# Side-chain replacements in a minibinder against a bacterial DUF2783 domain-containing protein

Target sequence: MKMAKLITTPNLPDPDGFYEELLAAHDGLSKAESDALNARLILLLANHIGDLQALRQALAAARREGPEAELKAP

Starting binder sequence: SSEDERRLAAYVLQIKLLGVDLSDEDLDLLSEMTPEEVVEWLIENGVDVDDPAFETVFRNFVEGFVRTLKKVKQ

Here is the predicted structure of the unmutated complex.
């Protein structure tokens, strides 16, 4: 059984289709509405992934942070 | 603890992105509520839960928020 890791190789079937749908979901939204959509989407996706190690790795990869990130390391 | 305070700040930020900007007075009020009451309060104050799948995930998120808030507030 493999340890949980963030998958960084291609893993999304039809990524162009997904990105098109994501763009369409944001079409016509204000900034605040778009932020709320993304916030809801993040909670849905995080719950589906259900793997804290992978989620922590995704957060680390997404952050544009300096030294503060090291304070969270175990 | 400082960890509990950091976790609370993360919850408050997520709720703000979902559309509700919680004041210190709001946090004091919410700290005395059950998770179910907090869910209803947040919906009344702007969180959109029209989708049933999101509502389910949101209710679980609120359980964690309330647990952390009560730890911080004693």
């Amino acid at each position: 059984m493999k340890m949980a890791k963030l998958i960084t190789t291609p893993n999304l079937p039809d990524p162009d289709g997904f990105y098109e749908e994501l763009l369409a979901a944001h079409d016509g939204l204000s900034k605040a509405e778009s932020d709320a959509l993304n916030a809801r989407l993040i909670l849905l996706l995080a719950n589906h992934i259900g793997d804290l190690q992978a989620l922590r790795q995704a957060l680390a990869a997404a952050r544009r942070e300096g030294p503060e990130a090291e304070l969270k390391a175990p | 603890s400082s960890e509990d305070e950091r976790r609370l700040a993360a919850y408050v930020l997520q709720i703000k992105l979902l559309g509700v900007d919680l004041s210190d007075e709001d946090l004091d009020l919410l700290s005395e509520m059950t998770p179910e009451e907090v869910v209803e309060w947040l919906i009344e104050n702007g969180v959109d839960v029209d989708d049933p799948a999101f509502e389910t995930v949101f209710r679980n998120f609120v359980e964690g928020f309330v647990r952390t808030l009560k730890k911080v507030k004693q």

All structures and effects on binding described here were computed, and none was measured.

## Contacts with the target's Asp35 to Leu43

In trial 1, Phe61→Leu in binder helix 4 weakened the modelled interaction. Phenylalanine had rested against the target's Leu43, whereas leucine kept no stable contact, perhaps for lack of reach. The hydrogen bond from binder Gln14 to the backbone of target Ala39 also disappeared.

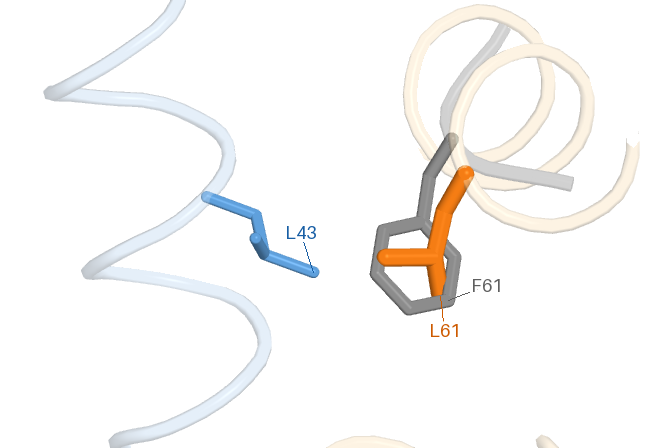
Phe61→Leu beside Leu43, with the old side chain in gray, the new one in orange and the target in blue. These views use one predicted model apiece and draw its polar contacts as dashes; a bond that most other predictions lack is treated as absent in the text.

Trial 2, Leu17→Ala + Asp48→Glu + Phe61→Ile, was expected to reduce affinity relative to the starting design. Binder positions 17 and 48 remained marginal, and Ile61 still met the target's Leu43, but Gln14 again lost its hydrogen bond. No single replacement could be blamed.

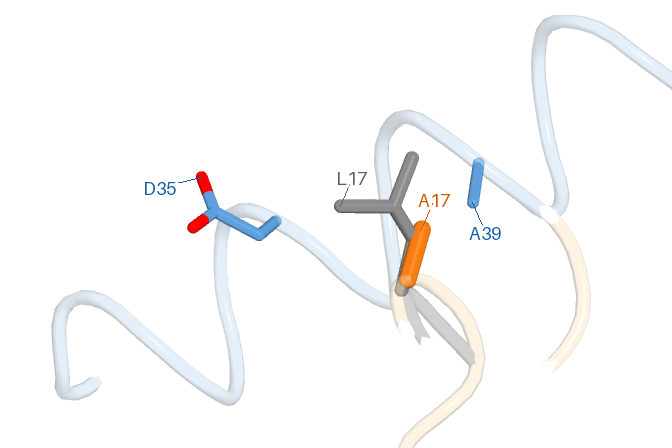
Leu17→Ala near target Asp35 and Ala39.

Leu17→His, in trial 3, left predicted affinity about the same. Both side chains only grazed the target's Asp35, Ala36 and Ala39 from helix 1, suggesting that this peripheral site tolerated a polar residue.

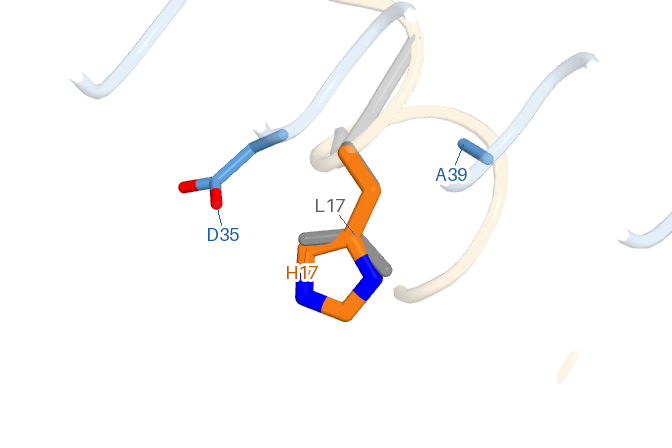
Leu17→His near target Asp35 and Ala39.

In trial 4, Leu18→Met made little difference to the modelled interaction and was not kept. This helix 1 residue stayed against the target's Arg40 and traded Ala39 for Leu43, apparently an even exchange of nonpolar contacts.

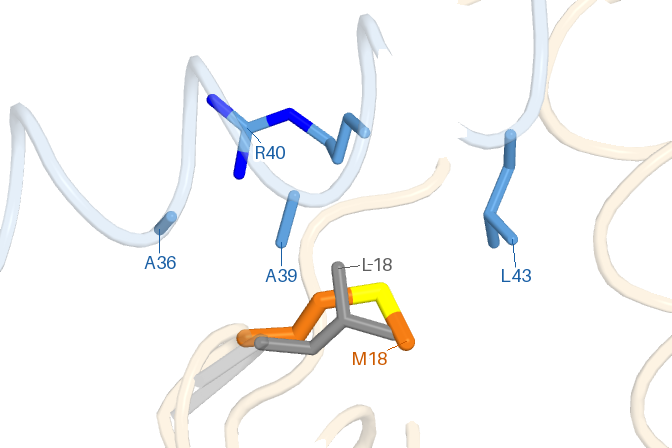
Leu18→Met with target Ala36, Ala39, Arg40 and Leu43.

## Helices 1 and 4 around the target's Leu43

With Phe54→Asp in trial 5, the modelled interaction became far weaker. The helix 4 phenylalanine had covered the target's Arg40, Leu43 and Leu44, and the variant could not be placed reliably. Although aspartate can pair with arginine, a short, charged side chain probably suited the two leucines poorly.

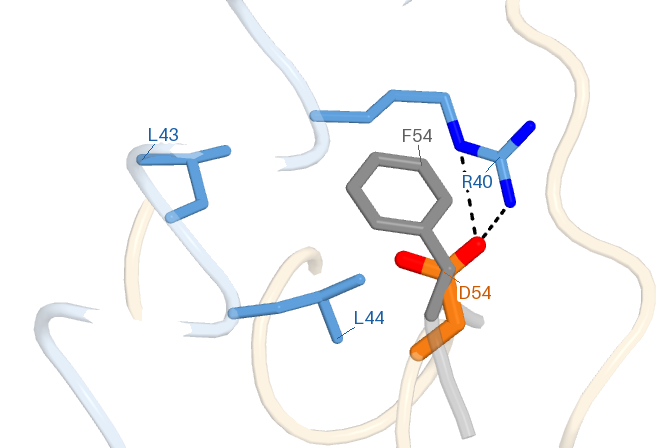
Phe54→Asp with target Arg40, Leu43 and Leu44.

Trial 6 combined Gln14→Lys + Ala53→Leu and sharply lowered predicted affinity. Gln14 had contacted the target's Leu43 and hydrogen-bonded to Ala39, while Ala53 in helix 4 had only brushed Leu44. The variant's binding mode was uncertain, and this trial could not separate added charge from added bulk.

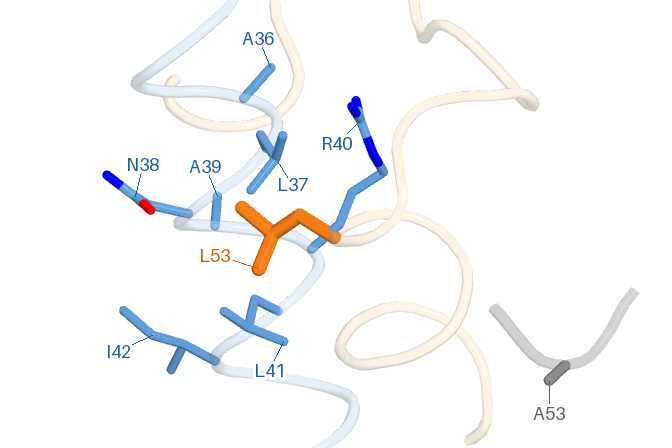
Ala53→Leu, with the variant superimposed on the earlier design's pose and target residues Ala36 through Ile42 drawn.

Gln14→Ser + Leu18→Met + Val57→Ile, in trial 7, was expected to reduce affinity greatly and gave no dependable bound arrangement. Since Met18 alone had been tolerated, suspicion fell on the other replacements. Serine may have been too short to reach the target, or isoleucine too bulky where Val57 had fitted against the target's Leu43, Leu44 and Asn47.

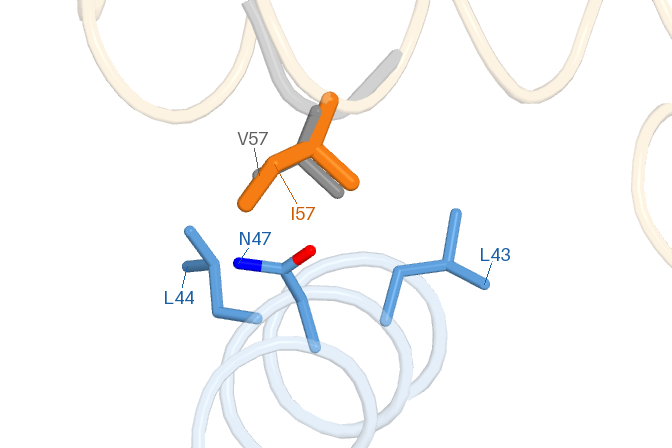
Val57→Ile with target Leu43, Leu44 and Asn47.

In trial 8, Phe54→Trp + Glu55→Asp strengthened the modelled interaction, and the variant became the running best. Trp54 lay against the target's Arg40 and Leu43 but gave up Leu44, while neither acidic residue at 55 made a lasting contact. The broad indole ring could suit both arginine and leucine, although its contribution was not isolated.

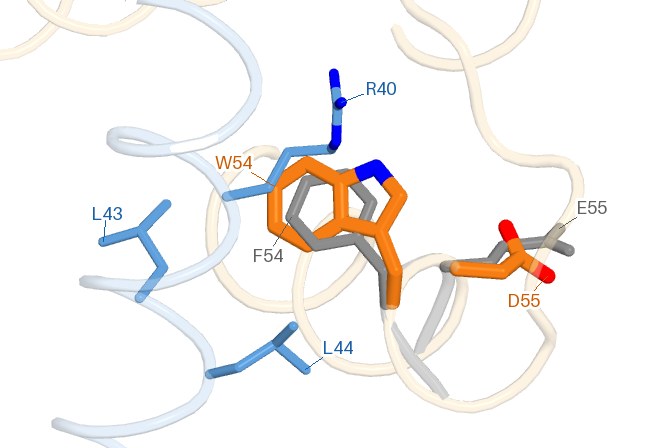
Phe54→Trp + Glu55→Asp with target Arg40, Leu43 and Leu44.

## Helix 3 and the surroundings of the target's Ala39 and Arg40

Val38→Ala, in trial 9, left predicted affinity level with the running best and was not retained. This helix 3 position had no persistent target contact in either form. Binder Leu17 settled against the target's Asp35, without evident benefit.

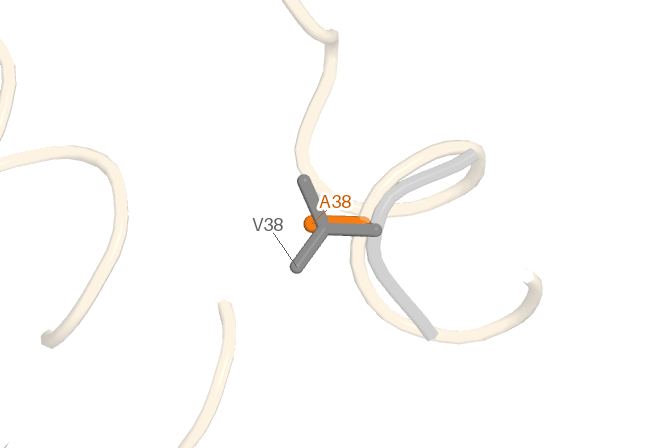
Val38→Ala, with no target residue near enough to be drawn.

Trial 10 introduced Gln14→Lys alone, and the modelled interaction grew much weaker. The binder could no longer be positioned with confidence. Lysine may have brought an unpartnered charge to the target's Ala39 and Leu43, close to the like-charged Arg40. This replacement could by itself have accounted for trial 6.

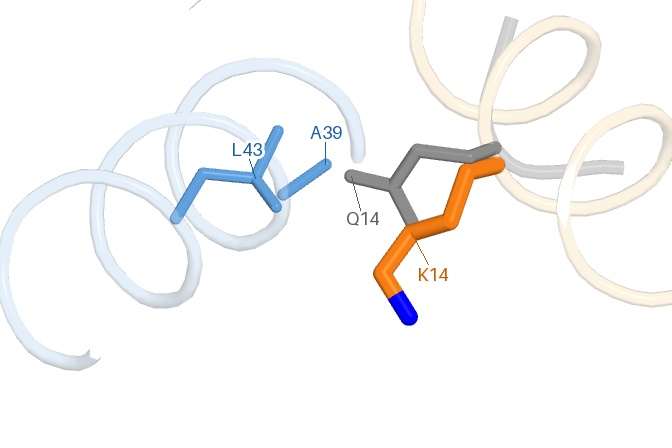
Gln14→Lys with target Ala39 and Leu43.

Predicted affinity fell with Leu18→Tyr + Asp48→Trp + Ala53→Phe in trial 11. Tyr18 kept the contacts of leucine, Trp48 reached from its loop to the target's Arg40, and Phe53 only skimmed Leu44. Binder Leu17 and Trp54 gained contacts with Ala39 and Leu44, respectively, but Gln14 lost both its hydrogen bond and Leu43. The three rings together may have displaced it.

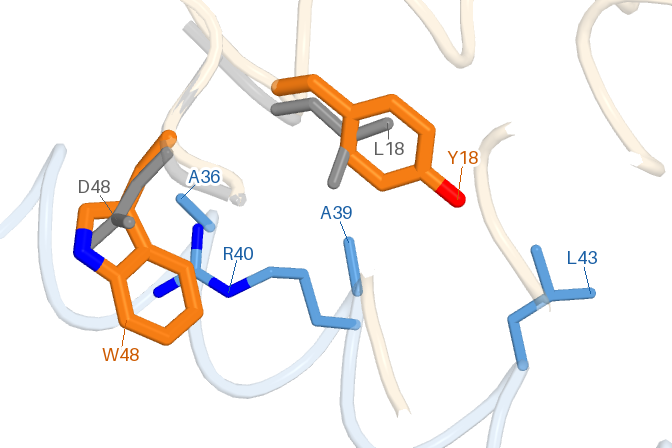
Leu18→Tyr + Asp48→Trp with target Ala36, Ala39, Arg40 and Leu43.

In trial 12, Trp54→Leu was expected to reduce affinity. Leucine still touched the target's Arg40 but exchanged Leu43 for Leu44. Together with the phenylalanine and aspartate variants, this suggested a preference for a large aromatic side chain covering Leu43.

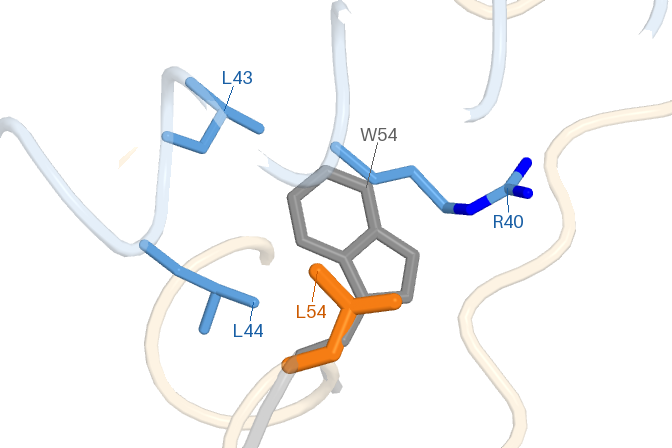
Trp54→Leu with target Arg40, Leu43 and Leu44.

The modelled interaction became stronger with Gln14→Met in trial 13, which gave the new running best. Methionine gave up the backbone hydrogen bond and lay against the target's Ala39 as well as Leu43. The bond was therefore dispensable. A long, uncharged side chain seemed to matter more, with a nonpolar one best matching these two residues.

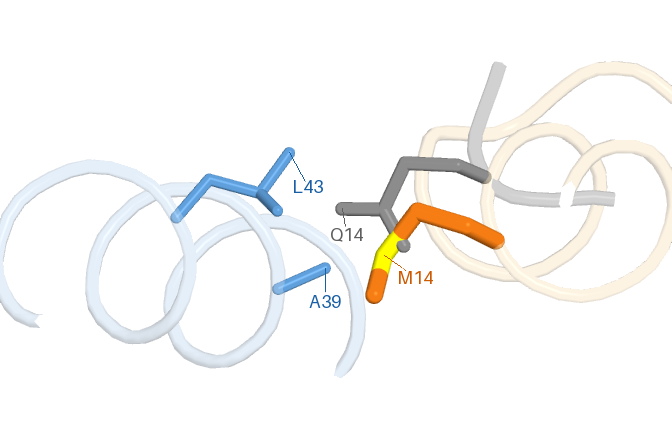
Gln14→Met with target Ala39 and Leu43.

## The rim of the interface and the end facing Leu43 from helix 4

Trial 14, Leu17→Tyr + Ala53→Trp, weakened the modelled interaction relative to the Met14 design. Tyr17 rested against the target's Asp35, and its backbone hydrogen-bonded to that of Ala36. Binder Trp54 regained the target's Leu44, which Trp53 hardly touched. These added contacts did not explain the decline.

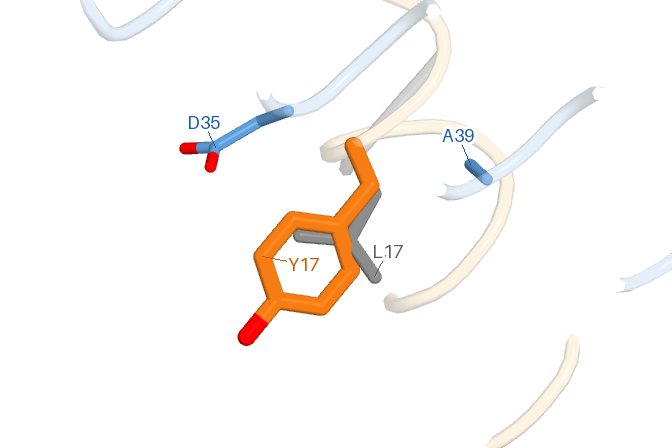
Leu17→Tyr near target Asp35 and Ala39.

Leu17→Phe + Ala53→Leu, in trial 15, was expected to reduce affinity. Phe17 made the same contacts as tyrosine had, and Leu53 remained marginal to the target's Leu44. Bulk at either position may have carried a cost, but neither replacement was tested alone.

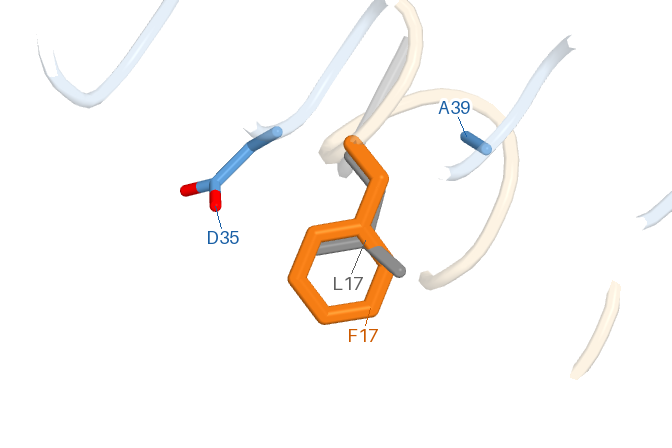
Leu17→Phe near target Asp35 and Ala39.

In trial 16, Asp4→Ala + Leu13→Lys + Asp48→Ile was expected to enhance affinity, and all three were carried into the running best. Helix 1 positions 4 and 13 had no stable target contact before or after, and Ile48, like aspartate, only grazed the target's Arg40. The contacts left the gain unexplained. An effect on the binder's fold or charge was possible.

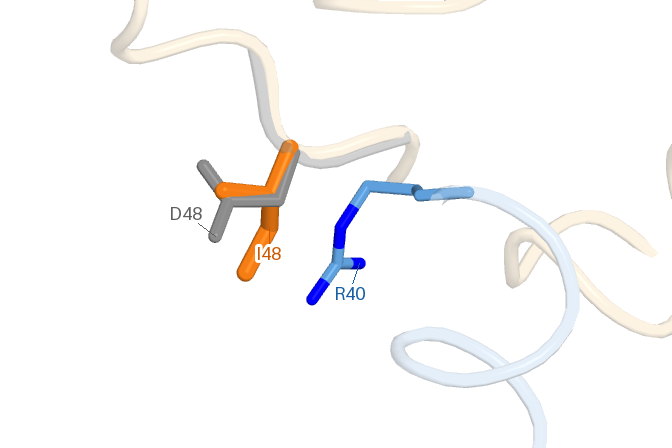
Asp48→Ile near target Arg40.

Phe61→Gln, in trial 17, made the modelled interaction weaker. Gln61 still met the target's Leu43, but binder Met14 lost Ala39 and binder Leu18 lost Arg40. As with the leucine and isoleucine variants, removing the ring coincided with lost helix 1 contacts, suggesting that phenylalanine helped seat that helix.

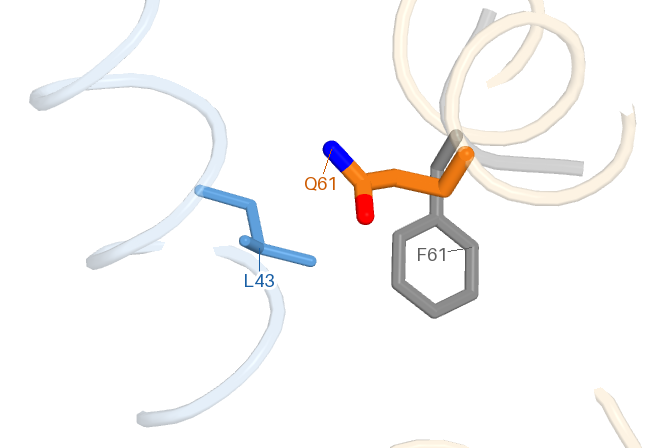
Phe61→Gln beside target Leu43.

## The interface as a whole

The best design overall came from trial 16 and carried Asp4→Ala + Leu13→Lys + Gln14→Met + Asp48→Ile + Phe54→Trp + Glu55→Asp. Its interface was modelled with confidence, and its predicted interaction was far stronger than that of the starting design.

Final binder sequence: SSEAERRLAAYVKMIKLLGVDLSDEDLDLLSEMTPEEVVEWLIENGVIVDDPAWDTVFRNFVEGFVRTLKKVKQ

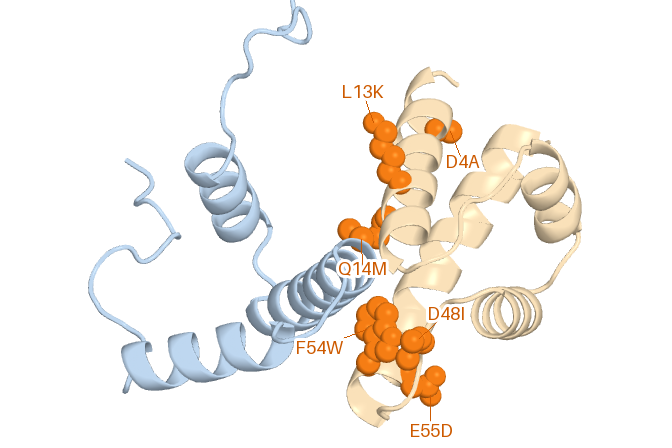
The final complex, with the target in pale blue, the binder in pale orange and side chains differing from the start as orange spheres.

The predictions favored largely nonpolar coverage of a helical patch centered on the target's Leu43 and flanked by Ala39, Arg40, Leu44 and Asn47. From binder helix 1, they favored a long, uncharged residue at 14, with methionine the best tried, and leucine or methionine at 18. From helix 4, they favored a large aromatic residue at 54, with tryptophan in the best design, and phenylalanine at 61. Val57 completed the patch, although its only replacement was made in combination.

The predictions most clearly disfavored lysine at binder position 14 and aspartate at 54, followed by leucine at 54 and loss of the ring at 61. Every variant that enlarged Ala53, including those with an aromatic residue at 17 or 18, also had lower predicted affinity, though the cause was never isolated. Extra contacts at the rim did not by themselves signal a stronger modelled interaction.